User: The target is a helix-turn-helix transcriptional regulator.

Target sequence: MQNLVCESRQALAWSQQRLADELGVSRQTIISIERGRFDPSLPLAFRLAATFGTTLEELFFPEQDASSSDASVPPSTSPQSQP

Starting nanobody, numbered sequentially: QVQLQESGGGLVQAGGSLRLSCAASGTGIRLGIVGWYRQAPGKERELVAGILRNGRTGYADSVKSRFTISRDNAKNTVYLQMNSLKPEDTAVYYCAAFIRDGGVREYWGQGTQVTVSS

Predicted complex (target, then binder):
Amino acid sequence: MQNLVCESRQALAWSQQRLADELGVSRQTIISIERGRFDPSLPLAFRLAATFGTTLEELFFPEQDASSSDASVPPSTSPQSQP
Amino acid sequence: QVQLQESGGGLVQAGGSLRLSCAASGTGIRLGIVGWYRQAPGKERELVAGILRNGRTGYADSVKSRFTISRDNAKNTVYLQMNSLKPEDTAVYYCAAFIRDGGVREYWGQGTQVTVSS
């Protein structure tokens, strides 16, 4: 799941280890979340949002929103036009 | 589309102060995460200061207590107050915004030169 965890942490000038210590998780957990490879549990996601002073919806992106403007497959419209 | 414009750079003597501004323009602007970065000749670009949407801030160790980042949401503008400037602060300063717009979008300004003479 795309998210702003990396950008939010970097704006605070925090290392991944510093964020991990803040949340009581491993550094590897932070890395996996930042890369989008691991979705945090709901409690951890709320703690992340609280840490950055934002909401879940601002921090984590639904897949539809992530695919609609940047990563969307170009529409390969079939050339099916009626005469 | 968001455009960022830096201003306030220039030449200043060591110990002096400058205030940089980063003004955002474009349709439907809501600045999210904003950072000031700098790049000196022969060095990598580095974060100087960042500010989250809620106003929480972070600073590189090299500028702590000398620089202050702030935001004015009514003007869509972020400021960097730079006090007690040193020659090593000489660099091109860039603002960057990370905005949720269907995904993560990053926008960068053109940069403003800050030169600190001894």

Everything said here about structures and binding comes from computational prediction, not measurement.

What does D101N do in the nanobody?

Advisor: It is expected to leave affinity about the same. Neither aspartate nor asparagine makes a steady target contact at this CDR3 position. The starting design remains the reference, the best so far against which each mutant is compared.

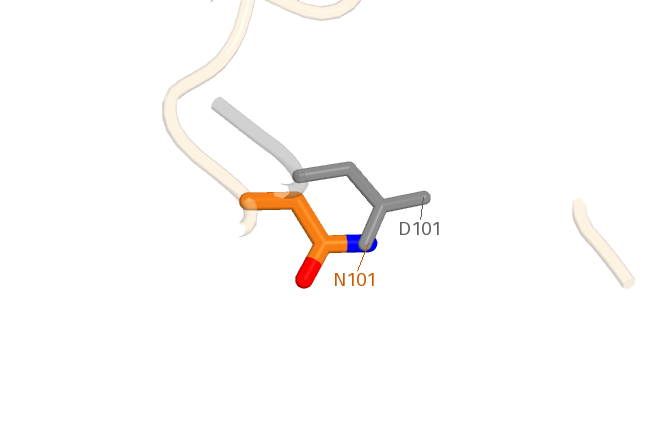
D101N, with the old side chain in gray and the new in orange; target residues, otherwise blue, are too distant to appear. Here and below, any dashes link polar atoms that lie close in one sampled model; only those that persist from model to model count as bonds in the text.

User: What about G50L?

Advisor: This substitution is expected to reduce affinity greatly. G50 in CDR2 only grazes the target's A11, and with leucine there is no reliable binding pose. There is probably too little room for a bulky side chain against that helix.

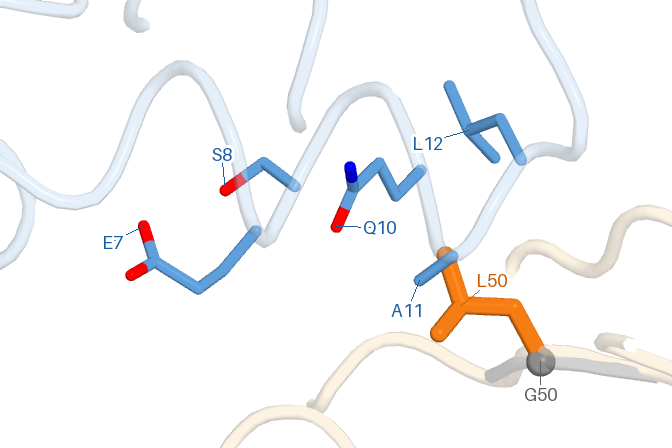
G50L laid onto the reference pose, with target E7, S8, Q10, A11 and L12.

User: And R56A/F98D?

Advisor: The pair is expected to reduce affinity. In CDR2, R56 packs against the target's L12 and W14 and hydrogen-bonds to its T51 backbone, whereas alanine just brushes L12. In CDR3, F98 rests on the target's E7, while aspartate meets L4 instead. The pose shifts, and framework L47 leaves the target's A13. Lost packing or an acid near E7 could be responsible, but the two substitutions cannot be separated.

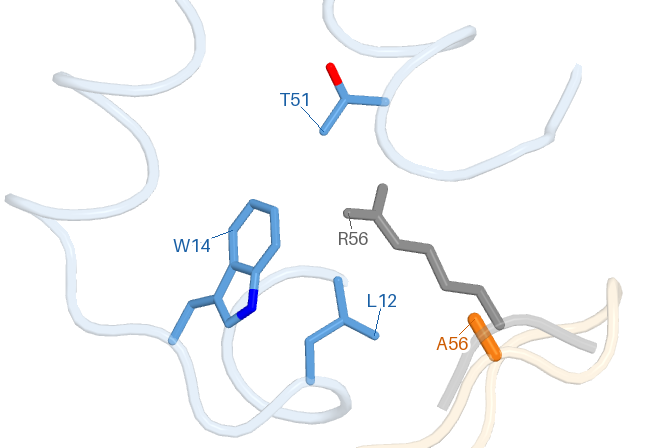
R56A with target L12, W14 and T51.

User: How does G102R fare?

Advisor: No real change in affinity is predicted. G102 in CDR3 has no stable contact, and arginine makes only glancing contact with the target's D65, apparently too little to matter.

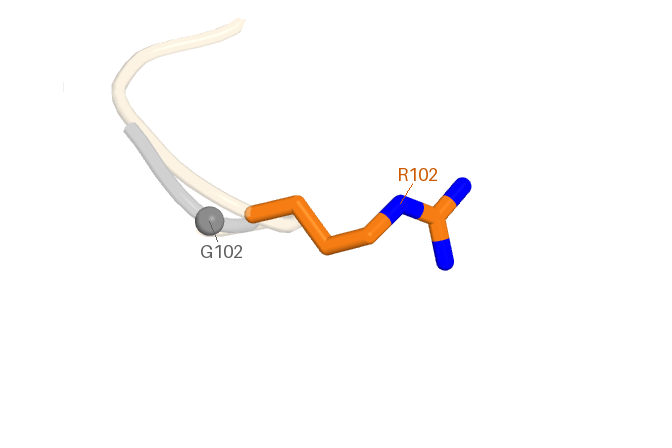
G102R, with the reference laid onto the new pose and no target residue in range.

User: What happens with R56Q?

Advisor: R56Q is expected to enhance affinity, and it becomes the reference. Glutamine keeps the packing on the target's L12 but gives up W14 and the hydrogen bond to T51, so the contacts do not explain the gain. A neutral polar side chain of medium length may simply fit this partly hydrophobic spot more easily than arginine.

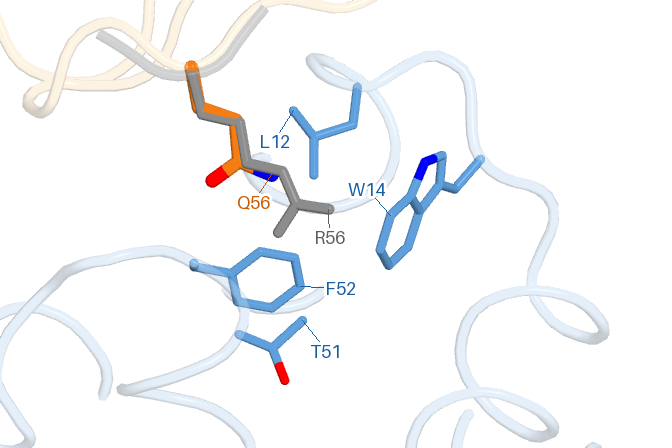
R56Q with target L12, W14, T51 and F52.

User: What does N54S do on that background?

Advisor: Predicted affinity stays about level, so the reference stands. Both residues at this CDR2 position lie against the target's G53, and serine adds a hydrogen bond to the F52 backbone. Meanwhile, the binder's Q56 trades its packing on L12 for a bond to the target's T51 backbone. These changes may roughly cancel.

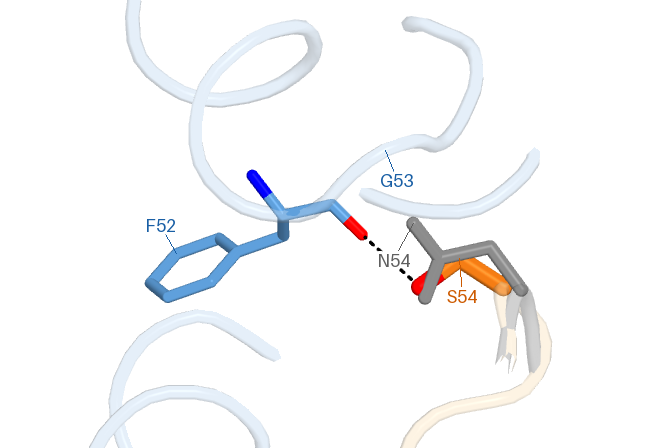
N54S with target F52 and G53, the reference laid onto the new pose.

User: And N54S/V104Y?

Advisor: This mutant is expected to bind about as well as the reference. S54 keeps the contact with the target's G53. V104 in CDR3 packs on the target's L4 and F61, and tyrosine retains both while adding packing and a hydrogen bond with E7. However, the binder's Q56 loses its packing on L12, and R100 loses its packing on E58, which may offset the additions.

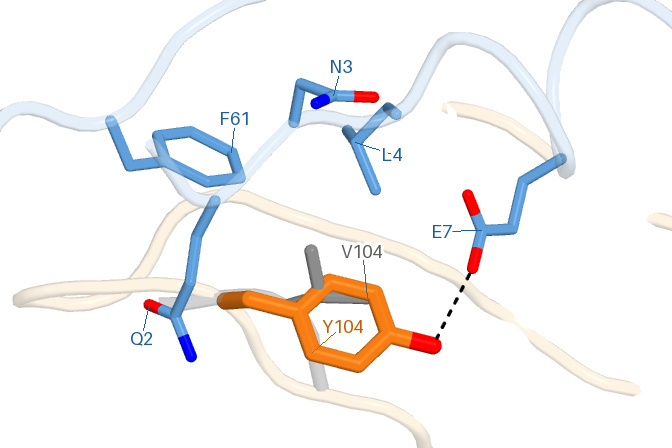
V104Y with target Q2, N3, L4, E7 and F61.

User: How about N54S/E106R?

Advisor: Together they are expected to enhance affinity, and both carry forward into the new reference. S54 touches the target's G53 and bonds to its F52 backbone. E106 in CDR3 has no steady contact, but arginine forms a salt bridge with the target's D70, and its backbone hydrogen-bonds to that of A71.

The pose shifts: the binder's Q56 bonds to the T51 and F52 backbones, and F98 reaches L4. The binder also loses the contacts of L47 with A13, Q56 with L12, and R100 with the E57 backbone. Since N54S alone makes little difference, the gain likely comes from E106R or the combination. Target D70 and A71 lie in a tail that looks flexible, so those contacts deserve caution.

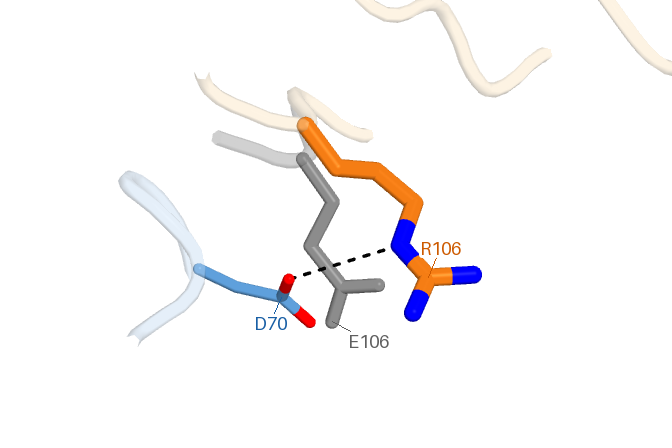
E106R with target D70, the reference laid onto the new pose.

User: What does G32A do?

Advisor: It is expected to reduce affinity. Neither residue at this CDR1 position holds a target contact, yet the pose moves. The binder's R100 loses its salt bridge to the target's E58, though it regains the E57 backbone bond and V104 picks up F61. The added methyl group may act indirectly, through loop shape or packing within the nanobody.

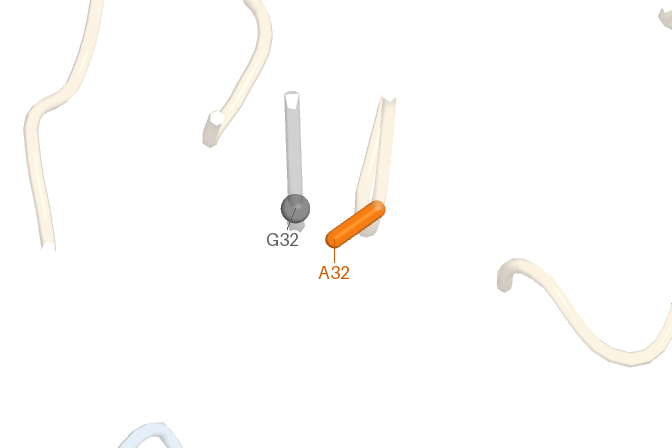
G32A, with no target residue near enough to draw.

User: What about G58L/V104I?

Advisor: A large reduction in affinity is expected. The binder's G58 in CDR2 skims the target's A11, L12 and A13, while V104 lightly touches L4, D65 and A66. The mutant has no dependable pose. Crowding by L58 seems the likelier cause, since position 104 accepts tyrosine on an earlier background, but neither substitution is tested alone.

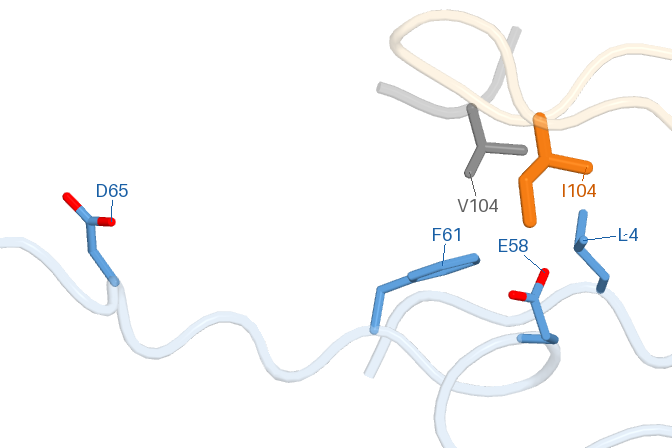
V104I with target L4, E58, F61 and D65.

User: And D101R?

Advisor: Affinity is predicted to be essentially unchanged. Arginine, like aspartate, finds no lasting partner on the target, and the reference stays.

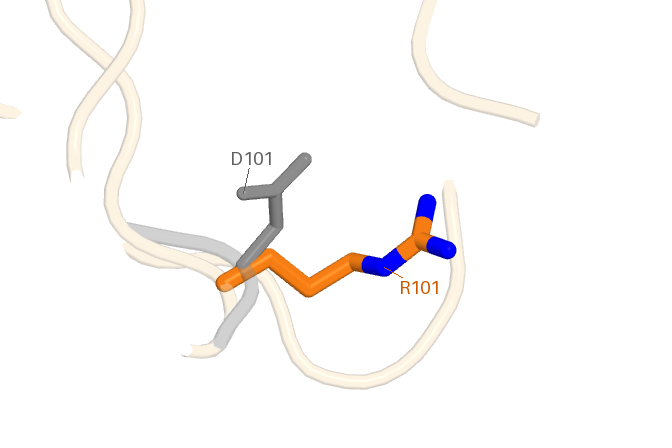
D101R, with no target residue close by.

User: What happens with G50Q?

Advisor: This one is expected to reduce affinity sharply. The glycine's light contact with the target's A11 gives way to a complex with no trustworthy pose. Polar glutamine fares like hydrophobic leucine, suggesting that size is the problem.

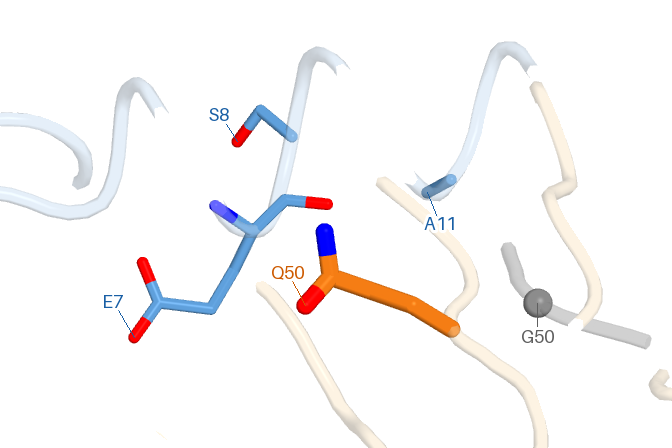
G50Q with target E7, S8 and A11.

User: How does R105E fare?

Advisor: Enhanced affinity is expected, making this mutant the reference. R105 in CDR3 packs on the target's A71, whereas glutamate has no steady contact. The pose shifts so that the binder's V104 packs on the target's Q2, L4 and F61, although R30 loses a salt bridge to E58. The benefit is probably indirect, with CDR3 settling more closely onto the hydrophobic L4 and F61.

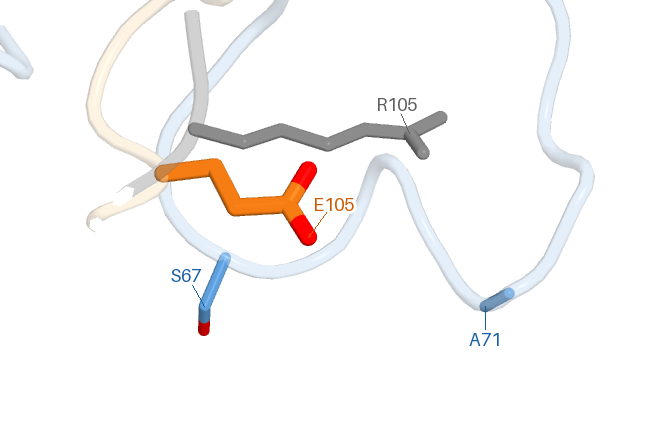
R105E with target S67 and A71.

User: What does G32A do on this background?

Advisor: Here it is expected to reduce affinity greatly. Position 32 still has no steady target contact, and the binder's Q56 loses its hydrogen bond to the target's F52 backbone. That loss alone hardly explains so large an effect.

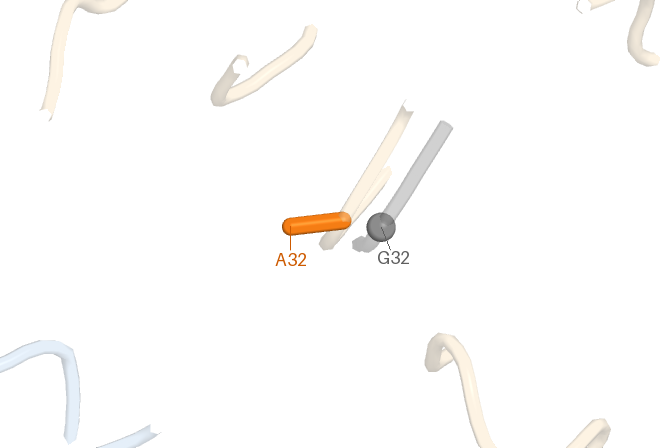
G32A, with no target residue within drawing distance.

User: And D101R on this background?

Advisor: It is now expected to reduce affinity. Neither residue engages the target steadily. The binder's R30 regains its salt bridge to the target's E58, and S54 bonds to the F52 backbone, so the contacts do not account for the decline. A substitution that is neutral on one background need not be so on another.

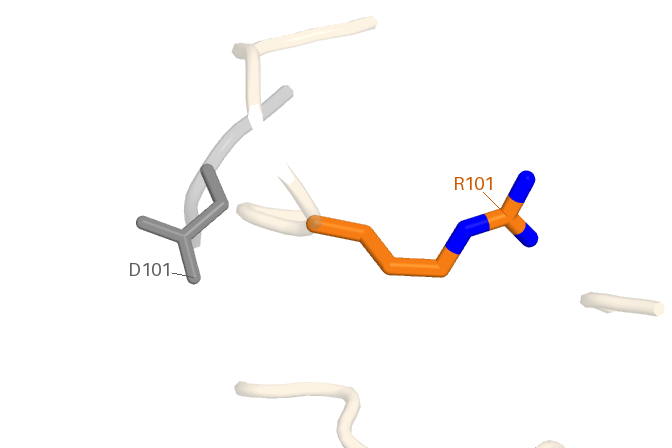
D101R, with no target residue in range.

User: What about D101L?

Advisor: Leucine is also expected to reduce affinity, again without a stable contact of its own. The binder's R30 gains the E58 salt bridge and R100 bonds to the target's E57 backbone, while V104 loses Q2. Aspartate may help hold the CDR3 shape once E105 is present, though that is only an inference.

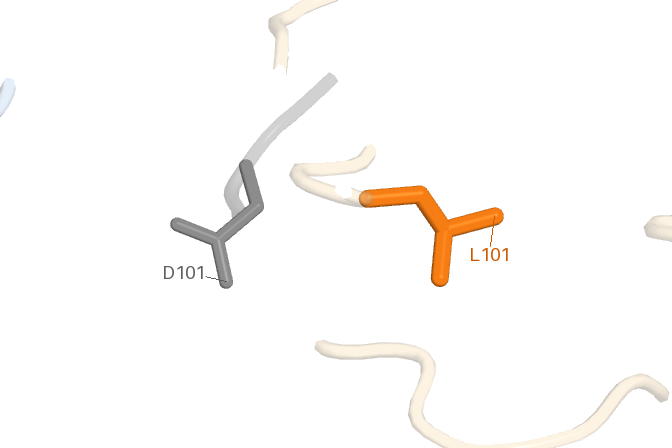
D101L, with the reference laid onto the new pose and no target residue nearby.

User: How does G32A/F98N do?

Advisor: Little change in affinity is expected, and the reference is kept. A32 makes no steady contact. F98 packs on the target's L4 and E7, which asparagine only brushes, and the binder's L47 regains the target's A13. Since G32A alone is very costly on this background, F98N appears to compensate, perhaps because a smaller side chain leaves room for the methyl group.

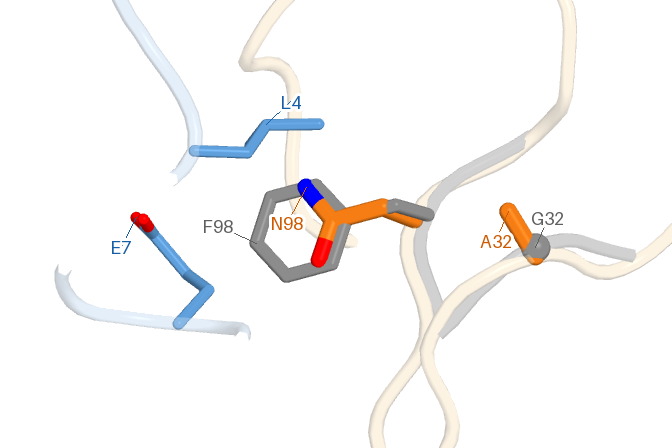
G32A/F98N with target L4 and E7.

User: And G50Y/T57V?

Advisor: This pair is expected to reduce affinity severely. In CDR2, G50 grazes the target's A11 and T57 grazes A11 and L12, but the mutant yields no reliable pose. Tyrosine crowding would match the other substitutions at position 50, although T57V may contribute.

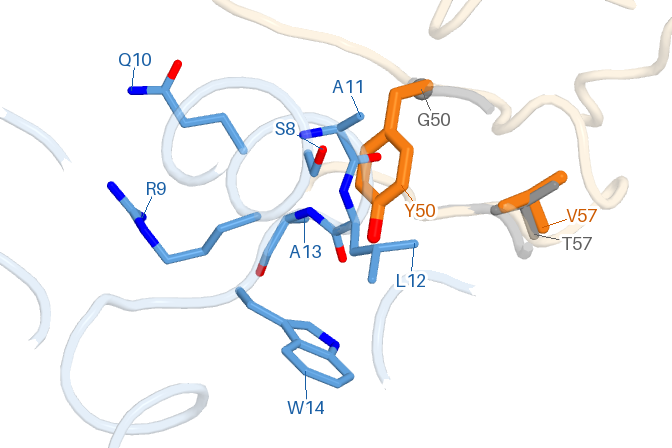
G50Y/T57V laid onto the reference pose, with target S8 through W14.

User: Which design is best overall, and what does this target want?

Advisor: The best is N54S/R56Q/R105E/E106R, which is expected to enhance affinity greatly over the start and has a confidently predicted interface.

Final sequence: QVQLQESGGGLVQAGGSLRLSCAASGTGIRLGIVGWYRQAPGKERELVAGILRSGQTGYADSVKSRFTISRDNAKNTVYLQMNSLKPEDTAVYYCAAFIRDGGVERYWGQGTQVTVSS

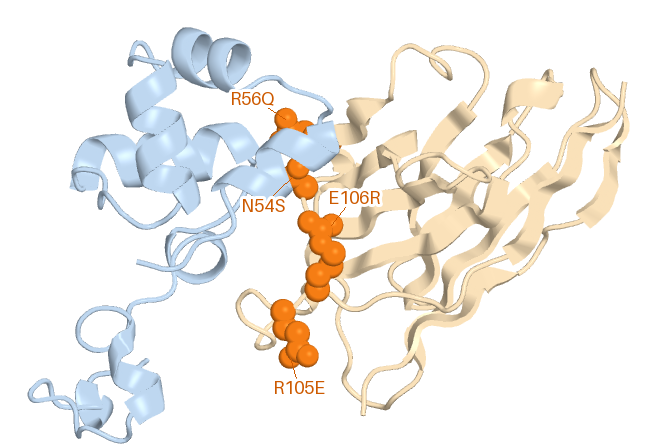
The final complex, with the target in pale blue, the binder in pale orange and the substituted side chains as orange spheres.

The predictions favor a hydrophobic core, with the binder's I33 on target L4, E7 and S8, and its L52 on S8, L12 and F52. In CDR3, F98 covers L4 and E7, and V104 covers Q2, N3, L4 and F61. Positive charge from the binder's R53 and R100 pairs with the target's E58. Positions 33, 52, 53 and 100 are never varied, so their roles rest on contacts alone.

Neutral polar residues suit the CDR2 edge, where Q56 bonds to the target's T51 and F52 backbones and S54 sits against G53. The binder's E105 and R106 are favored too, although neither is a main contact in the final pose.

The predictions argue against bulky side chains at binder position 50 and probably 58, where glycines lie close to the target's A11. They also disfavor alanine at 32 while F98 is present, and arginine or leucine in place of D101 on the final background.